The target is the arsenical resistance operon repressor from Hyphomicrobiales.

Target sequence: MLRHKWAMTTDAPFLAISDANRRHLLEELRRGPKTVSELAAGLPVSRPAVSQHLKVLLDAGLVSARAEGTRRVYAVSVAGFRKLNIWLDQFWDA

Starting binder sequence: DKVLKKNAKLLKKVAKLRKQPEPSKKEKRAILKEMKKSFKSLKKFIKKFLDKNADLLEKGIFPQDEKEFEALLSALAMFADIRAHYKEFKKDD

Co-folded model of the target and the binder:
Amino acid sequence: MLRHKWAMTTDAPFLAISDANRRHLLEELRRGPKTVSELAAGLPVSRPAVSQHLKVLLDAGLVSARAEGTRRVYAVSVAGFRKLNIWLDQFWDA
Amino acid sequence: DKVLKKNAKLLKKVAKLRKQPEPSKKEKRAILKEMKKSFKSLKKFIKKFLDKNADLLEKGIFPQDEKEFEALLSALAMFADIRAHYKEFKKDD
């Protein structure tokens, strides 16, 4: 069994949400789409750290990114949150 | 919320037990049983949110209730933490 294959399919969104800073970013993004600069202005963490957190959330499918002119804008991915229901149904055999 | 408060207390208990140098097999089995009950309660809590908002989520619309979203994120984080602890305790069996 390949280790990276297991990590990609089972725990990624739950692990992405386990960090308090990433949860804070999700709360800010629920209020509307934002750039890295806008998110960093509201947190006591560096802009590179915010960008790294957003990459983790993006890779987990919990946020999406799109170009808006010369800016990259992040938003909560509704599709990613829909997938959680599937994983909860199949996560543990009762 | 009662569900979130109960599970937060369990997470503190689990963290304390994991710091013990040699927890007994009886202690490990008791805490695994409690974590299994917590999984069921958190799963039910999370599914209730997702099912309540299923139509909006299918349309790509995120629910606007800020308190509900905060509670959802807290429940998911607790679920993840308990799952990680559960897997570690099961490994040592």

All structures and effects described here are computed predictions, not measurements, and real binding may differ.

What is the expected affinity change when the binder carries L57R/L72F? A decrease. Binder L57 rests against target V78 and R82, and L72 against target F81, but the variant cannot be placed reliably. An arginine beside target R82 may be repelled, though neither mutation is tested alone. The starting binder remains the working design.

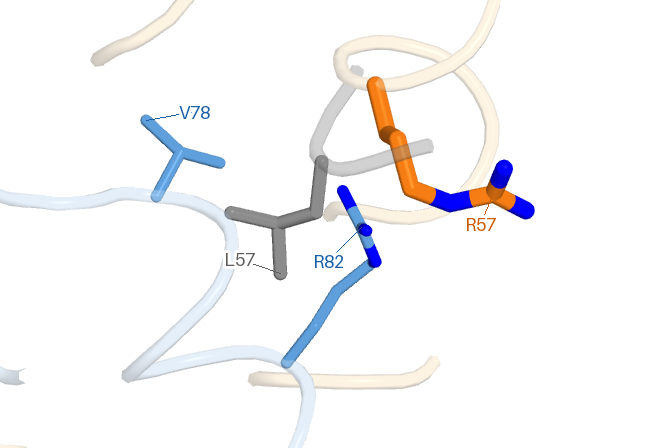
L57R is overlaid on the earlier pose near target V78 and R82, with the old side chain gray, the new one orange and target residues blue. The close-ups each come from a single predicted structure, whose polar contacts are dashed; the text counts only contacts that most of the models share.

How does K47Y/L57V/F62L stack up against the working design on predicted binding? Behind it, with no dependable binding geometry. The mutations remove the charge that pairs K47 with target D89 and shrink two side chains touching target V78. F62 also reaches target R30, V76 and F81, a span leucine may cover poorly.

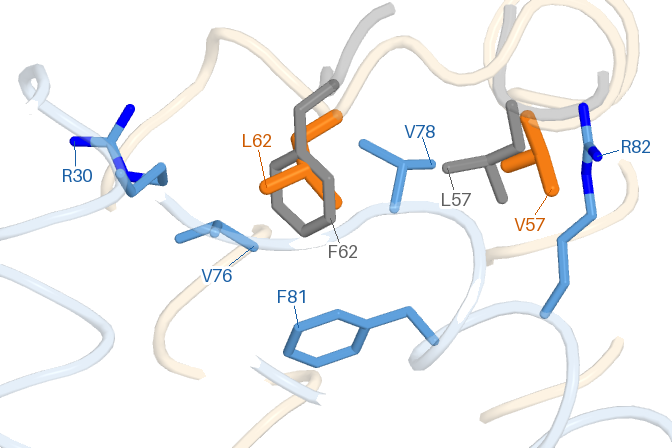
F62L and L57V are shown with target R30, V76, V78, F81 and R82.

Does R83Y/Y86F make a better or a worse binder in the prediction? Neither; it stays comparable and is not kept. Position 83 trades its salt bridge to target D11 for packing against target W6, while position 86 loses target W92. Binder F79 also picks up target W87, so gains may offset losses.

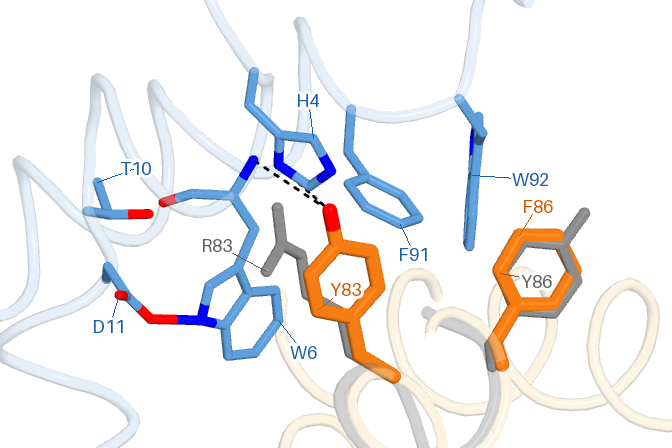
R83Y and Y86F appear near target W6, D11, F91 and W92.

Is modelled binding preserved, improved or reduced following I46F/K47T? Preserved, and the working design stands. F46 lies against target L88 as isoleucine does. T47 keeps the hydrogen bond to target N85 but gives up the salt bridge to target D89, suggesting that this charge pair is dispensable here.

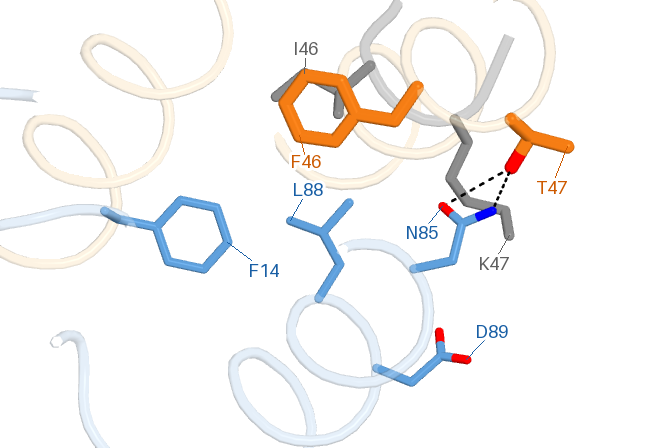
I46F and K47T are shown with target F14, N85, L88 and D89.

What affinity change is expected for K43W/F69D/R83N? A large decrease, and the binder's placement becomes uncertain. In the working design, K43 touches target L88, R83 pairs with target D11, and F69 nestles among target L26, E27, R30 and F81. Replacing that ring with a negative charge near target E27 is a plausible culprit, but the other mutations may contribute.

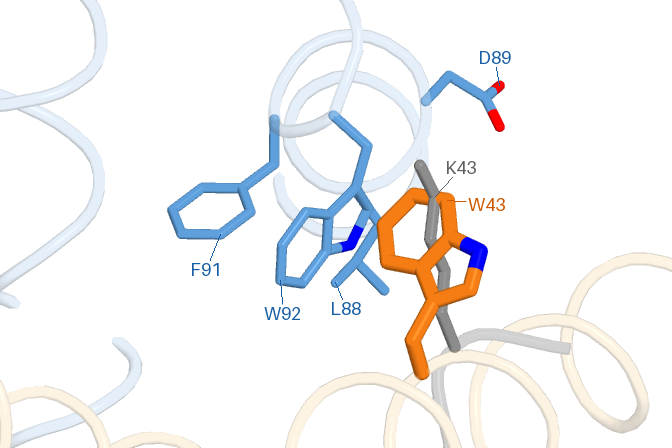
K43W appears beside target L88, D89, F91 and W92.

Where does E70M/L76R stand against the working design on computed binding? Far behind it. E70M removes a negative charge near target E27, which ought to be harmless. L76, however, faces the nonpolar target residues F14, I17 and L84, where a long, charged arginine probably fits badly. No trustworthy complex emerges to confirm this.

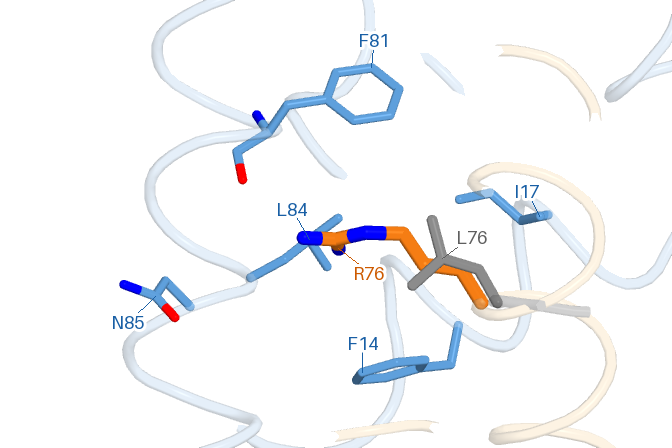
L76R is overlaid on the earlier pose near target F14, I17 and L84.

Is E66R/L76G predicted to make the binder better or worse? Neither, so the working design is unchanged. R66 still leans on target R30 but lacks the glutamate's salt bridges to target R30 and R31, and G76 only grazes target F14 and I17. Binder Q64 gains a hydrogen bond to the backbone of target R30, yet the contacts do not fully explain why these losses cost so little.

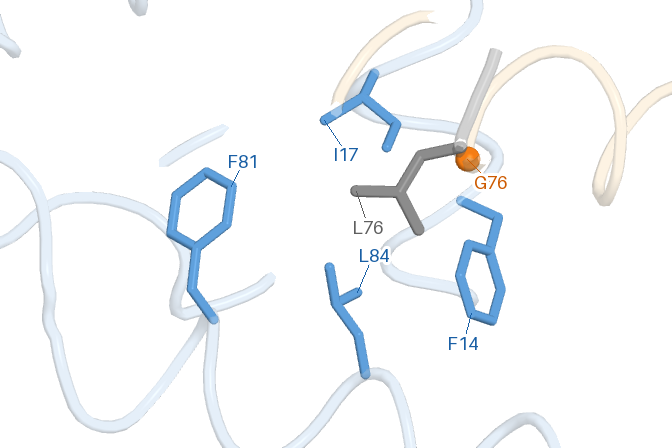
L76G is shown with target F14, I17, F81 and L84.

Does predicted binding hold, improve or fall after F69R/R83K? It falls sharply, leaving no convincing arrangement of the two proteins. Lysine retains the positive charge that position 83 offers target D11. Suspicion therefore rests more on F69R, which replaces an aromatic ring with a positive charge beside target L26, R30 and F81.

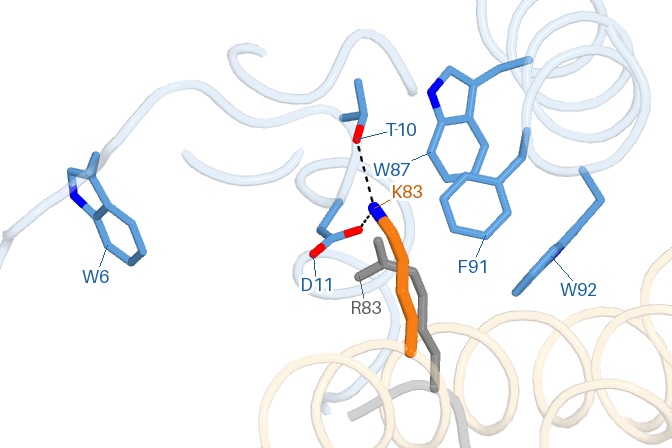
R83K appears near target W6, D11, W87 and F91.

What happens to the expected affinity with D55K/F69R/L72I? It drops steeply, and the new contacts cannot be read with confidence. D55 has no consistent partner on the target, whereas F69 and L72 both meet target F81. Another heavy loss involving F69R points toward the missing ring, without isolating it.

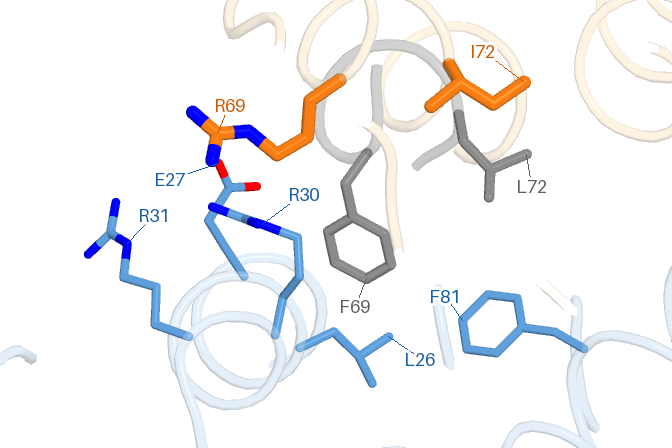
F69R and L72I are shown with target L26, E27, R30 and F81.

How does I61E/A84Y compare with the working design on modelled binding? It comes out ahead and becomes the working design. Binder position 61, in a loop, only brushes target V78 before and after, and position 84, in helix 3, makes no lasting contact either way. The contacts leave this gain unexplained.

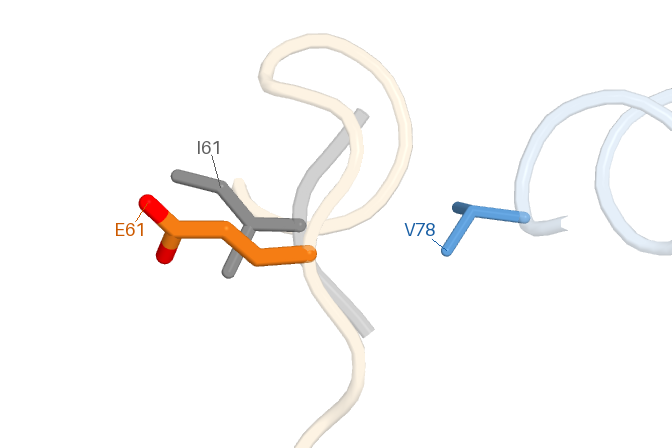
I61E appears beside target V78.

Would F69Y/L76Y be expected to give a better or a worse binder? A much worse one, with no reliable docking arrangement. Both mutations add bulk and a hydroxyl at largely nonpolar sites, by target L26 and F81 for position 69 and target F14, I17 and L84 for position 76. Crowding or a buried polar group could be responsible.

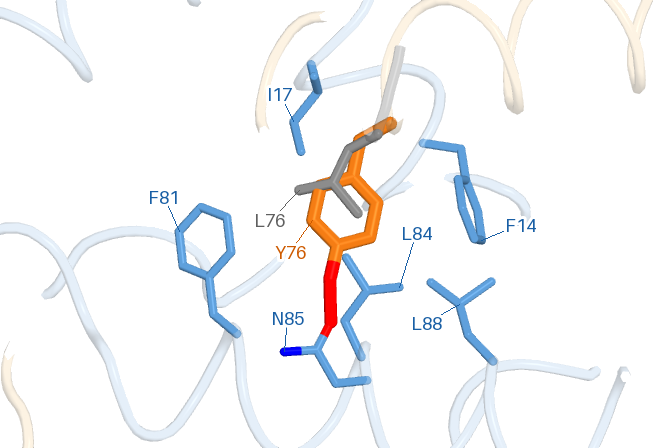
L76Y is shown with target F14, I17, F81, L84 and L88.

Is computed binding preserved, improved or reduced following L50F/L76I? Greatly improved, and both mutations join the working design. In binder helix 2, position 50 keeps target N85 and shifts from target L84 to F81, bringing two aromatic rings together. I76 retains target F14, I17 and L84 with a differently branched shape. Either change, or both, may make the hydrophobic fit snugger.

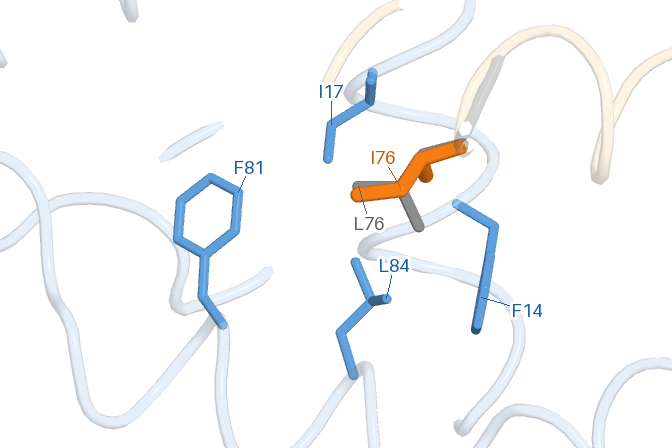
L76I appears among target F14, I17, F81 and L84.

What is the expected affinity change for E70K/R83L? None to speak of, and the variant is set aside. K70 ends the like-charge pairing with target E27. L83 gains packing with target W6 but forfeits the salt bridge to target D11 and hydrogen bonds to the target backbone at F91 and A94. The effects may cancel.

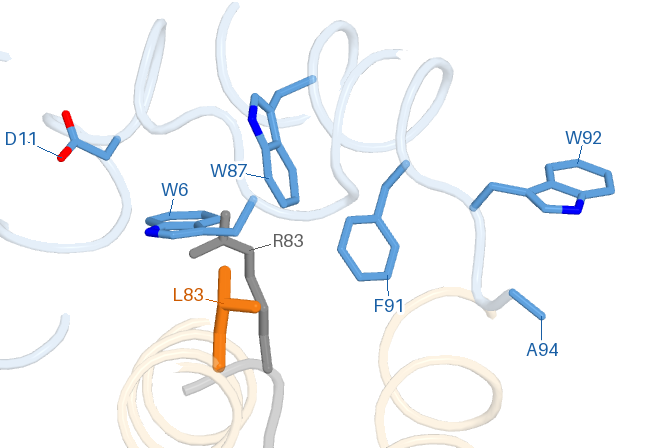
R83L is shown with target W6, D11, F91 and A94.

How does K36R/E70K/L72F stack up on predicted binding? Ahead of the working design, which it replaces. K70 again offers target E27 an opposite charge, now with binder R83 intact, and F72 sets a ring against target F81. Position 36 leaves target W92 and just skims target D93, while binder F50 gains target L84. Better charge matching and aromatic packing are plausible causes, though no single mutation can be credited. The result also hints that L57R is the liability in L57R/L72F.

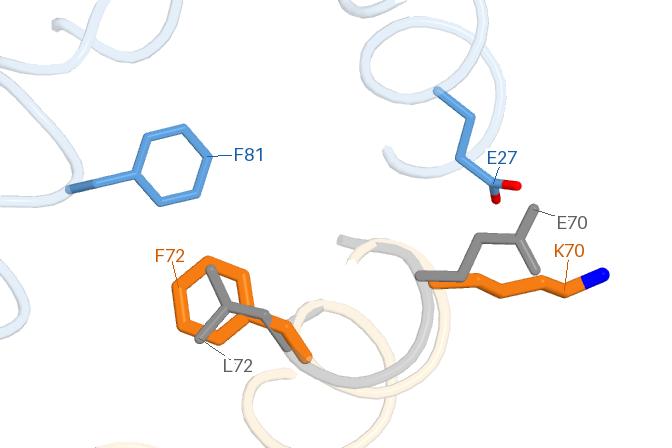
E70K and L72F appear with target E27 and F81.

Does the prediction make F69W/A77G a better or a worse binder? A worse one. W69 adds contacts with target V76 and F81 and a hydrogen bond to the backbone of target L26, while G77 largely loses alanine's contact with target R23. Tryptophan may be too bulky despite its extra contacts, or glycine may loosen binder helix 3.

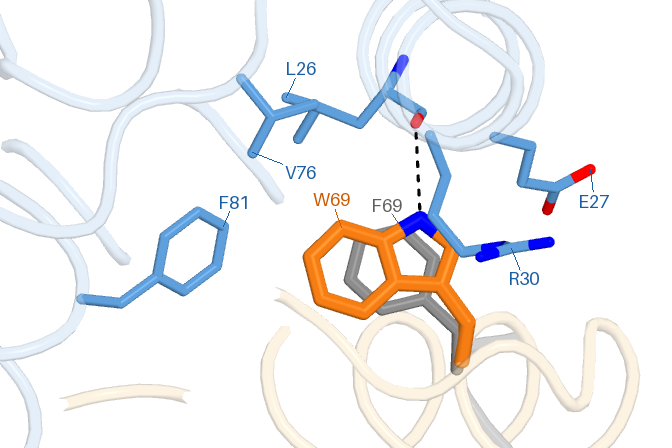
F69W is shown with target L26, E27, R30, V76 and F81.

Is modelled binding maintained, strengthened or weakened by F69W/S74I? Weakened. W69 makes the same contacts as in the previous variant, and position 74 stays at the fringe of target R23. Among other shifts, binder K47 loses target L88 and binder F50 loses target L84. Two setbacks sharing F69W suggest that the larger ring disturbs the fit.

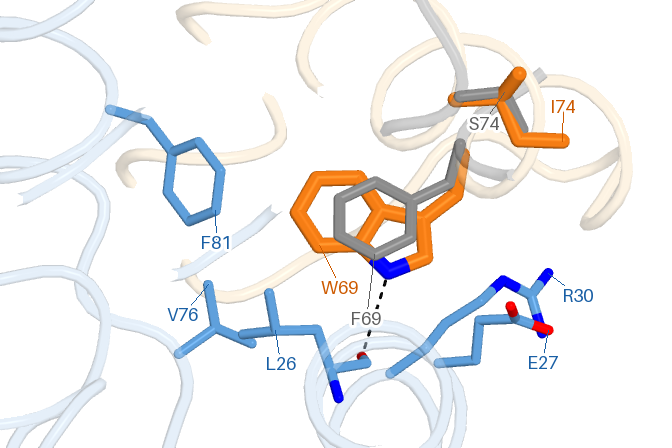
F69W and S74I appear with target L26, E27, R30, V76 and F81.

What change in affinity is predicted for F62Y/F79M? A large decrease. Y62 forms a hydrogen bond to the backbone of target S77 but loses target R30. M79 holds target F14 and L88 but no longer reaches target W87 and F91. Lost aromatic packing at either site may account for the drop.

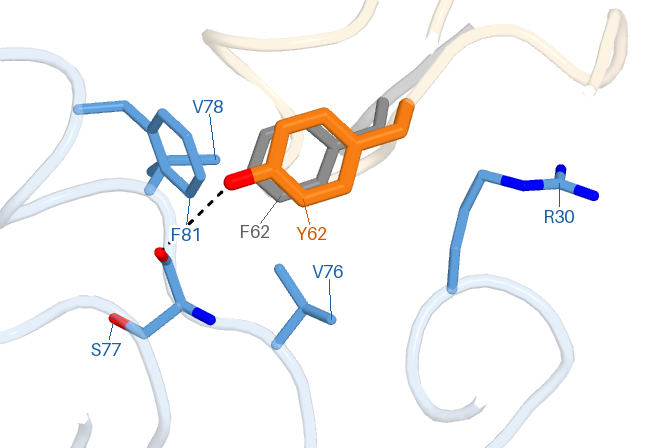
F62Y is shown with target R30, V76, S77, V78 and F81.

The best design overall carries K36R/L50F/I61E/E70K/L72F/L76I/A84Y and is predicted to bind far better than the starting binder, with a confidently modelled interface.

Final sequence: DKVLKKNAKLLKKVAKLRKQPEPSKKEKRAILKEMRKSFKSLKKFIKKFFDKNADLLEKGEFPQDEKEFKAFLSAIAMFADIRYHYKEFKKDD

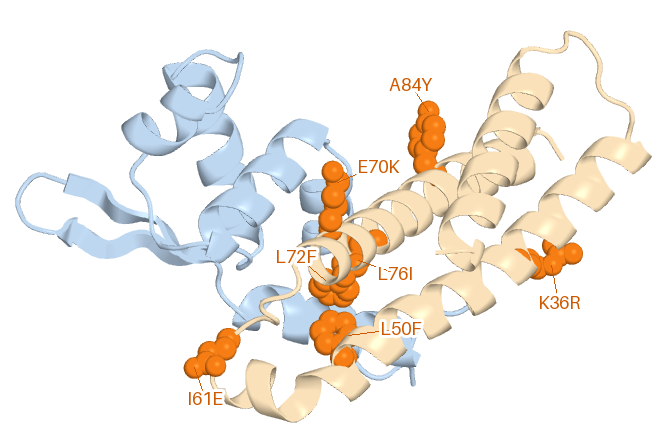
The whole final complex shows the target in pale blue, the binder in pale orange and side chains that differ from the start as orange spheres.

For this target, the predictions favor a hydrophobic face built from binder helices 2 and 3 and the loop between them. Phenylalanines at 50, 62 and 72 gather around target F81, F69 covers target L26, E27 and R30, and F79 meets target F14, W87, L88 and F91. Medium aliphatic side chains, L73 and I76, fill in around target I17, although glycine at 76 is tolerated in one combination.

At the edges, the favored design places K70 near target E27 and keeps salt bridges from K47, E66 and R83, each of which is lost in some variant without a net predicted penalty. It also carries E61 and Y84, whose roles are unclear. The predictions argue against variants that give position 69 a charge, a hydroxyl or a larger ring, put arginine or tyrosine at 76, or replace L57, F62 or F79. Because every variant combines mutations, these preferences for individual positions remain inferences.